The binder covers a patch of β-strands and neighbouring loops on YwiB, a putative beta-barrel protein from Negativicutes. It is a 78-residue minibinder that meets this surface with two helices, a strand and adjoining loops. All structures and binding effects here are model predictions, so experiments could tell a different story.

Target sequence: MHKVIVHVIGVQKDIYGQETRLETTTLGRYCLKNGIHHLTYSDSQLSQDGLETTTLIKVYQDYIVLIRMGSVEQRQEFRLGQKMRGTYVTPYGRIELTALAQEMKADFRLSSGAIDISYDLEVDGQWQSENVLSITIQEGQNCGH

Starting binder: MELLLKKEPFIINGVEVEAYEVPPDAEAVREVMEEYAKKGARAYLLTFKGKRYLIFVDPNSSSPESLALLNFFFILVR

Computed backbone of the complex, before any changes:
């Protein structure tokens, strides 16, 4: 797996029309294995009590899977035009998330990559927001030097 | 969410967080975010009502309930 710098941008527009944009930067690893793109990164923003959360994103031909493991556990599929049920586990219980992807793009090149997902989000069966998840990767500073 | 001009508290999902309004220089902010990422610190760049904020969360100074509310917010946005 190659070392990468991962830039994650989330944009959410809620039921009141309020838009919020959140950007984070982390270190991760990328590989292409059996036609599936694998991106993993340490999600220290979601870690508690020294137990780290790792985010894994797998990009298949026609769908994308987001998995979080550790202090926060989550699994969410994204399929264009389909409502996909996912789970998010907290210390206070399990929350059902549903994502209806409106647009999905992924492009991976030799030293960079991008994933873009626009989707409607439901929380426990209630419409919550319109979301855009944008992830870019670039080869780490230690690559080739 | 009410915008503050300098080192003033933000409230996210009922949890007060440390926030700093940052200048529009995107490259300097990116370098800071990358430096914090290498250290594993919880730093976020939030844009709200046209202003940019660097948000810091210290998991050691926050209650488990507060961290769970913040984690849920961050999951919903990203």
């Amino acid at each position: 797996m190659h070392k990468v710098i991962v830039h994650v941008i989330g944009v959410q527009k809620d039921i009141y029309g309020q838009e919020t944009r959140l950007e984070t930067t982390t270190l991760g690893r990328y590989c292409l294995k059996n036609g599936i793109h694998h991106l993993t990164y340490s999600d220290s923003q979601l870690s508690q009590d020294g137990l780290e959360t790792t985010t894994l994103i797998k990009v298949y031909q026609d769908y994308i899977v987001l998995i979080r493991m550790g202090s926060v556990e989550q699994r969410q599929e994204f399929r264009l035009g389909q409502k996909m049920r996912g789970t998010y586990v907290t210390p206070y219980g399990r929350i059902e998330l549903t994502a209806l992807a409106q647009e999905m793009k992924a492009d991976f090149r030799l030293s960079s990559g991008a994933i873009d997902i626009s989707y409607d989000l439901e929380v426990d069966g209630q419409w919550q927001s319109e979301n855009v998840l944008s992830i870019t990767i670039q080869e780490g500073q230690n690559c080739g030097h | 969410m009410e915008l503050l001009l300098k080192k003033e508290p933000f409230i996210i999902n009922g949890v007060e967080v440390e926030a700093y309004e940052v200048p529009p220089d995107a490259e300097a902010v990116r370098e800071v975010m990358e430096e914090y990422a290498k250290k594993g610190a919880r730093a976020y760049l939030l844009t709200f009502k046209g202003k940019r904020y660097l948000i810091f969360v210290d998991p050691n100074s926050s209650s488990p309930e507060s961290l769970a509310l913040l984690n849920f917010f961050f999951i919903l946005v990203r």

Each round makes replacements in the parent sequence, the best binder so far, and is judged against it.

Q: V77, in the binder's second helix, rests against target G10 and L22. What does V77L do?

A: The modelled interface is essentially unchanged, and the parent stays. Leucine keeps target L22 and trades G10 for Q12 and T20. Hydrogen bonds elsewhere are both gained and lost, so the changes may cancel.

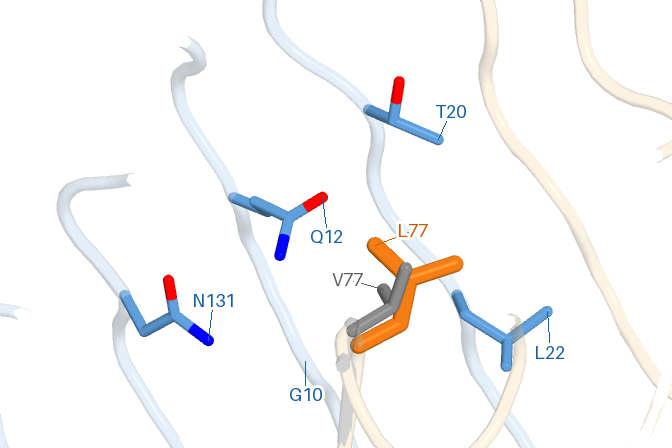
V77L near target G10, Q12, T20 and L22, with the old side chain gray, the new one orange and target residues blue. Dashes in these pictures mark polar contacts in a single prediction; a bond that most other predictions lack is treated as absent in the text.

Q: In the same helix, N71 contacts target L46 and V72. How does N71H fare?

A: The modelled interface deteriorates, and the binder's placement becomes uncertain. A rigid ring may fit here less easily than the smaller amide.

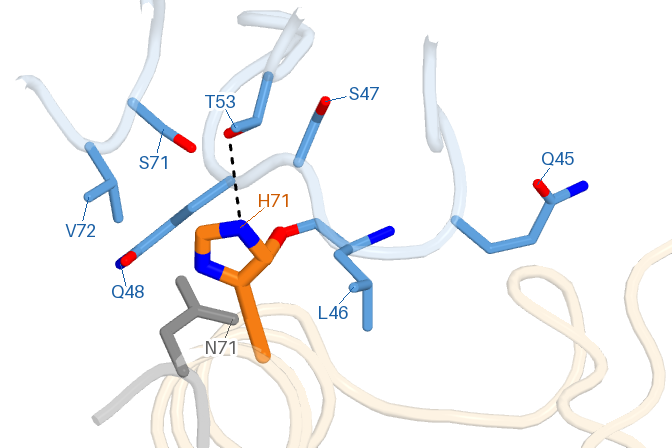
N71H near target Q45, L46, Q48 and V72.

Q: Binder L46, on the second strand, and F74, on the second helix, both touch target L22. What follows from L46F+F74W?

A: The pair makes the modelled interface deteriorate, with no reliable docking. Two larger side chains may crowd one leucine, though either could be responsible.

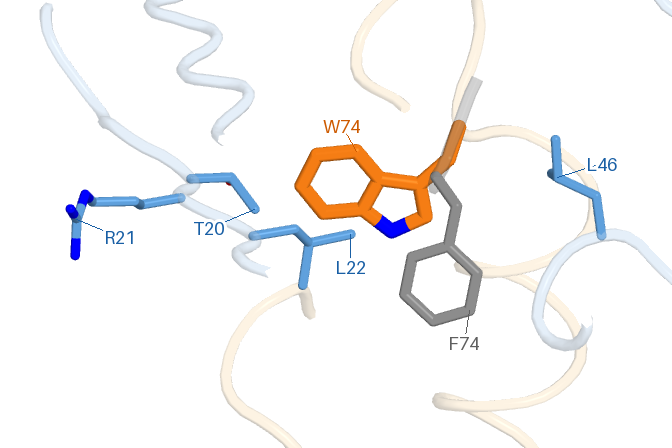
F74W beside target T20, R21, L22 and L46.

Q: Binder loop residue R42 lies against target S44 and Q45 and hydrogen-bonds to the backbone of Q45 and S47. Helical L67 touches target Q48. What about R42F+L67Q?

A: The modelled interface deteriorates, leaving no trustworthy arrangement. Phenylalanine cannot make arginine's side-chain hydrogen bonds and glutamine is less hydrophobic than leucine, but the effects cannot be separated.

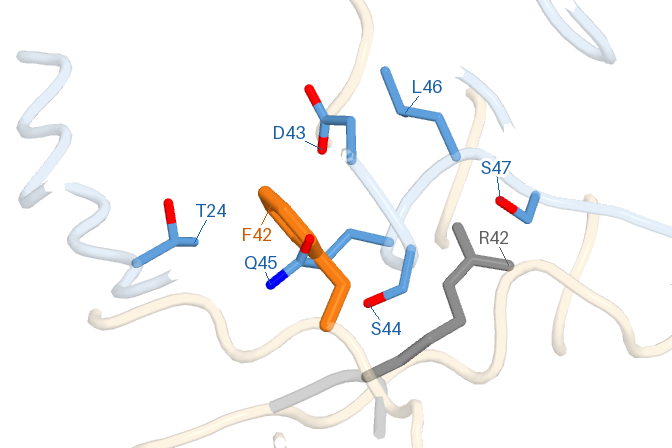
R42F overlaid on the parent pose, near target T24 and the D43–S47 loop.

Q: The backbone of L76, in the binder's second helix, hydrogen-bonds to target Q12 and N131. Does L76V matter?

A: Yes, the modelled interface deteriorates and the pose is in doubt. Valine branches close to the backbone and suits helices less well, so it might disturb those bonds.

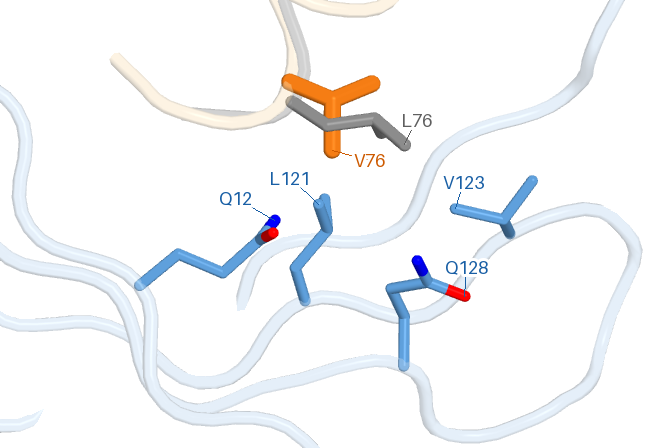
L76V among target Q12, L121, V123 and Q128.

Q: Binder loop residue A41 only grazes target S44 and Q45. What comes of A41L?

A: The modelled interface deteriorates, with no dependable binding mode. Such faint starting contacts do not explain why.

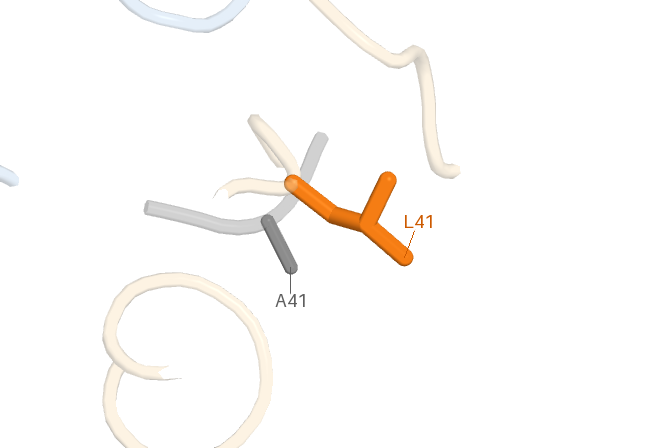
A41L overlaid on the parent pose, with no target residue close enough to draw.

Q: Y44, on the binder's second strand, contacts target L22 and Q45 and hydrogen-bonds to the latter's backbone. How does Y44H compare?

A: With histidine the modelled interface deteriorates, and the complex is poorly defined. The shorter ring probably cannot match tyrosine's packing and hydroxyl reach.

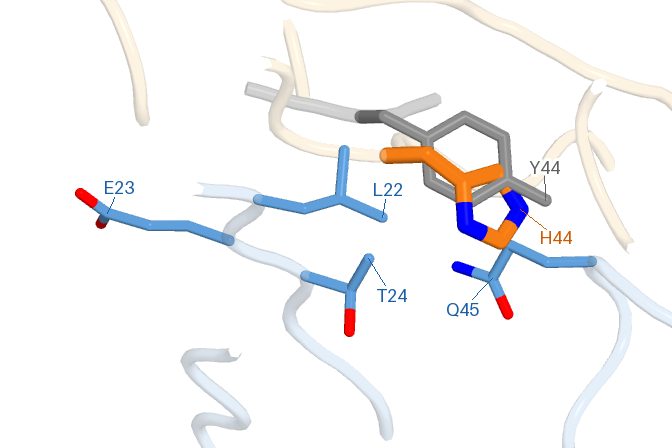
Y44H overlaid on the parent pose, near target L22, E23, T24 and Q45.

Q: I75, in the binder's second helix, sits against target R68, Q74 and Y88. What is the effect of I75T?

A: The modelled interface deteriorates, and no clear placement emerges. Threonine may bury a hydroxyl that finds no partner.

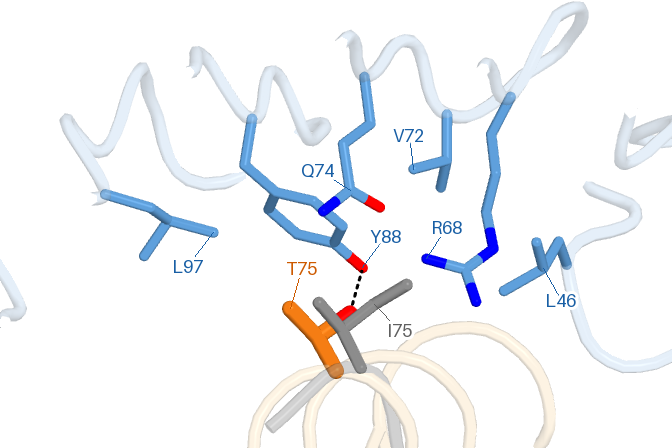
I75T near target L46, R68, Q74 and Y88.

Q: A37, in the binder's first helix, touches target T25 and T26, while I75 still meets target R68, Q74 and Y88. What happens with A37Y+I75Q?

A: The modelled interface deteriorates and the docking is unresolved. Tyrosine may be too large for alanine's place, or a polar side chain may again be awkward at 75.

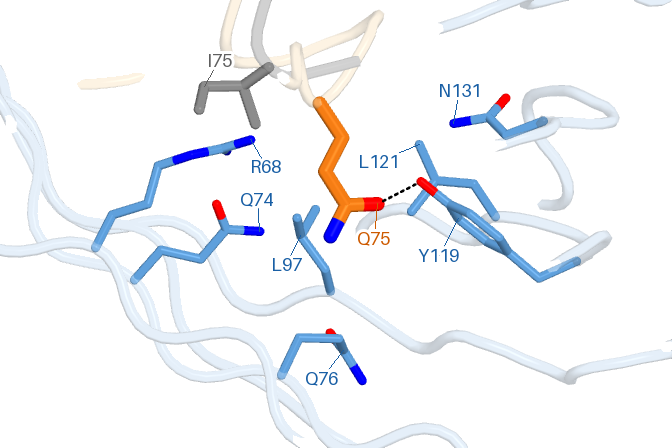
I75Q near target R68, Q74, L97 and Y119.

Q: Binder V77 still contacts target G10 and L22. Where does V77M lead?

A: The modelled interface improves greatly, and this becomes the parent sequence. Methionine lies against target Q12, T20, R21 and L22. Leucine reached three of these without benefit, so the longer, unbranched and more flexible chain probably fits this stretch of sheet better.

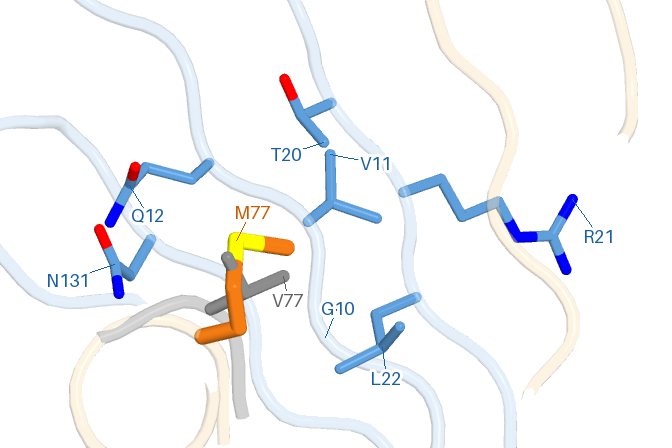
V77M against target G10, V11, Q12, T20, R21 and L22.

Q: Binder loop residue V57 has no consistent target contact. What does V57E bring?

A: The modelled interface deteriorates sharply. Glutamate just brushes target S44 and Q45, while binder R42 shifts its contacts and binder F74 loses target L46. A poorly paired charge may unsettle the fit around this target loop.

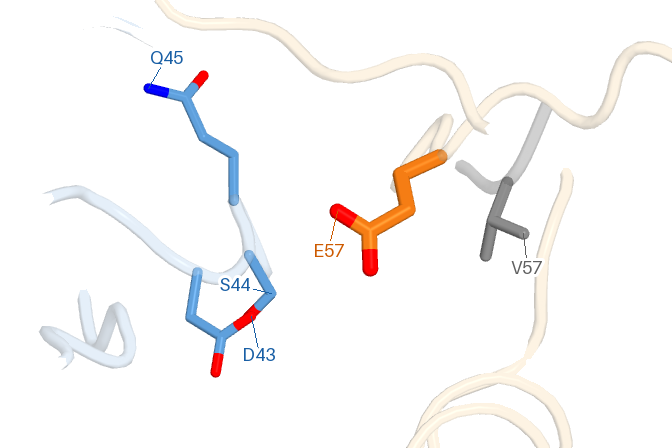
V57E near target D43, S44 and Q45.

Q: Binder I75 now touches target L46, R68, Q74 and Y88. Terminal R78 contacts target V8 and T24 and forms a salt bridge with D43. Its backbone bonds to target R68, whose like charge is close by. What results from I75G+R78Q?

A: The modelled interface improves, and both replacements are carried forward. G75 gives up side-chain packing but makes a backbone hydrogen bond to target R68. Q78 keeps its own bond to R68 and adds hydrogen bonds to target T24 and the backbone of V8 and L22. These bonds and relief from charge repulsion may outweigh the lost salt bridge, though neither replacement is tested alone.

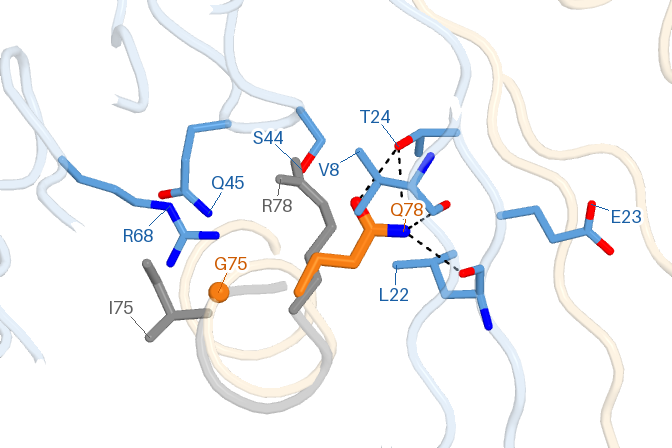
I75G+R78Q near target V8, L22, T24 and R68.

Q: M33, in the binder's first helix, contacts target T24. Strand residue T47 lies against target R21, paired backbone to backbone. How does M33S+T47V turn out?

A: The modelled interface deteriorates severely, with no credible pose. Serine lacks methionine's reach and valine lacks threonine's hydroxyl, and either loss could matter.

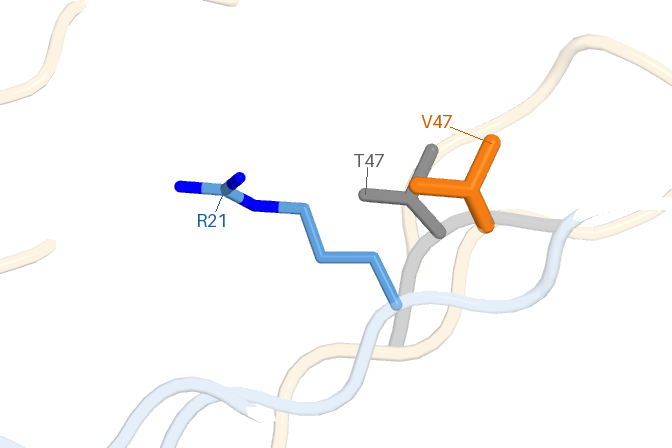
T47V overlaid on the parent pose, beside target R21.

Q: E34, in the binder's first helix, touches and hydrogen-bonds to target H7. The backbone of loop residue S62 bonds to target Q48. What about E34N+S62D?

A: A large deterioration of the modelled interface follows, and the position of the binder is unclear. Asparagine may fall short of H7, or aspartate may reshape the loop.

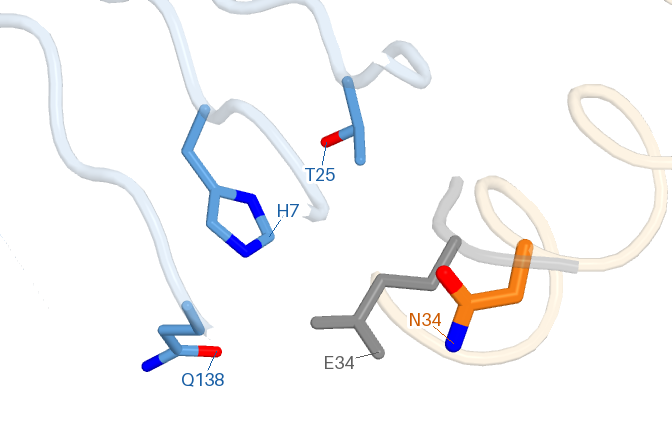
E34N overlaid on the parent pose, near target H7, T25 and Q138.

Q: Binder T47 pairs with target R21, and E65, in the second helix, rests on target Y92. What does T47Q+E65M do?

A: The modelled interface deteriorates markedly, without a settled complex. Threonine's preference for strands could contribute, but valine shares it, and both replacements at 47 come with another change, so the cause stays open.

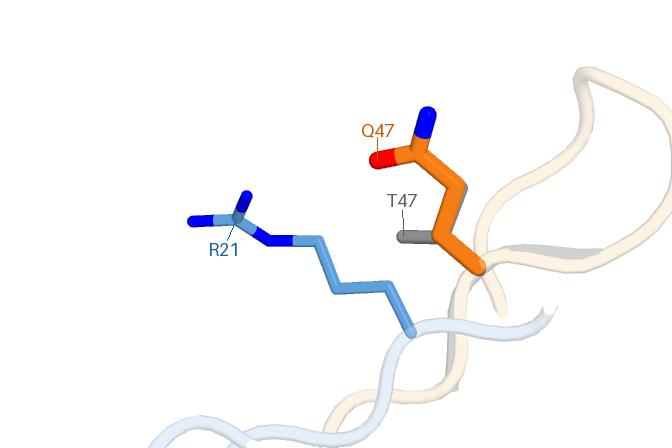
T47Q beside target R21.

Q: A43, just before the binder's second strand, makes only glancing contact with target T24. How does A43I fare?

A: The modelled interface improves, and the replacement is kept. Isoleucine merely skims target E23 and T24, so contacts do not explain the gain. It may instead steady the adjoining strand.

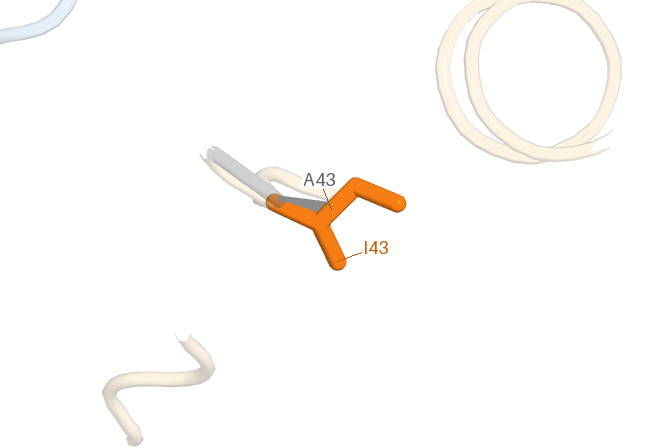
A43I, with no target residue close enough to draw.

The best design combines A43I+I75G+M77 from V77M with R78Q. Its modelled interface is confidently placed and greatly improved over the start.

Final binder: MELLLKKEPFIINGVEVEAYEVPPDAEAVREVMEEYAKKGARIYLLTFKGKRYLIFVDPNSSSPESLALLNFFFGLMQ

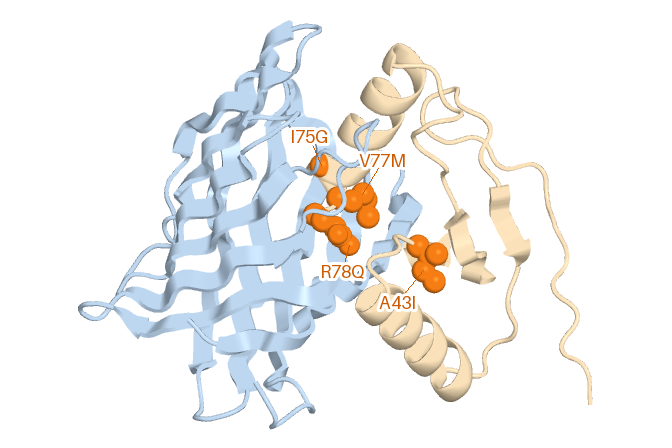
The final complex, with the target pale blue, the binder pale orange and side chains that differ from the start as orange spheres.

The predictions favor a binder strand that pairs with target R21 and E23 through T47 and L45, while binder Y44, L46, F74 and M77 gather around target L22. Methionine at 77 gives the largest predicted gain, which leucine does not match. Nearby, the models favor leucine at 76 and glycine at 75 together with a neutral, hydrogen-bonding glutamine at 78, beside target R68. Isoleucine is preferred to alanine at 43.

Around this core, the best model keeps binder R42, Y44 and N71 for hydrogen bonds to the target's D43–L46 loop, and aromatic F72 against target Y88 and I95. Binder M33, E34 and A37 cover target T24, H7 and T25–T26, respectively. The predictions argue against glutamate at 57, histidine at 44 or 71, leucine at 41, threonine at 75 and valine at 76. Enlarging both 46 and 74 is also disfavored, while evidence against the other paired replacements applies only to each pair as a whole.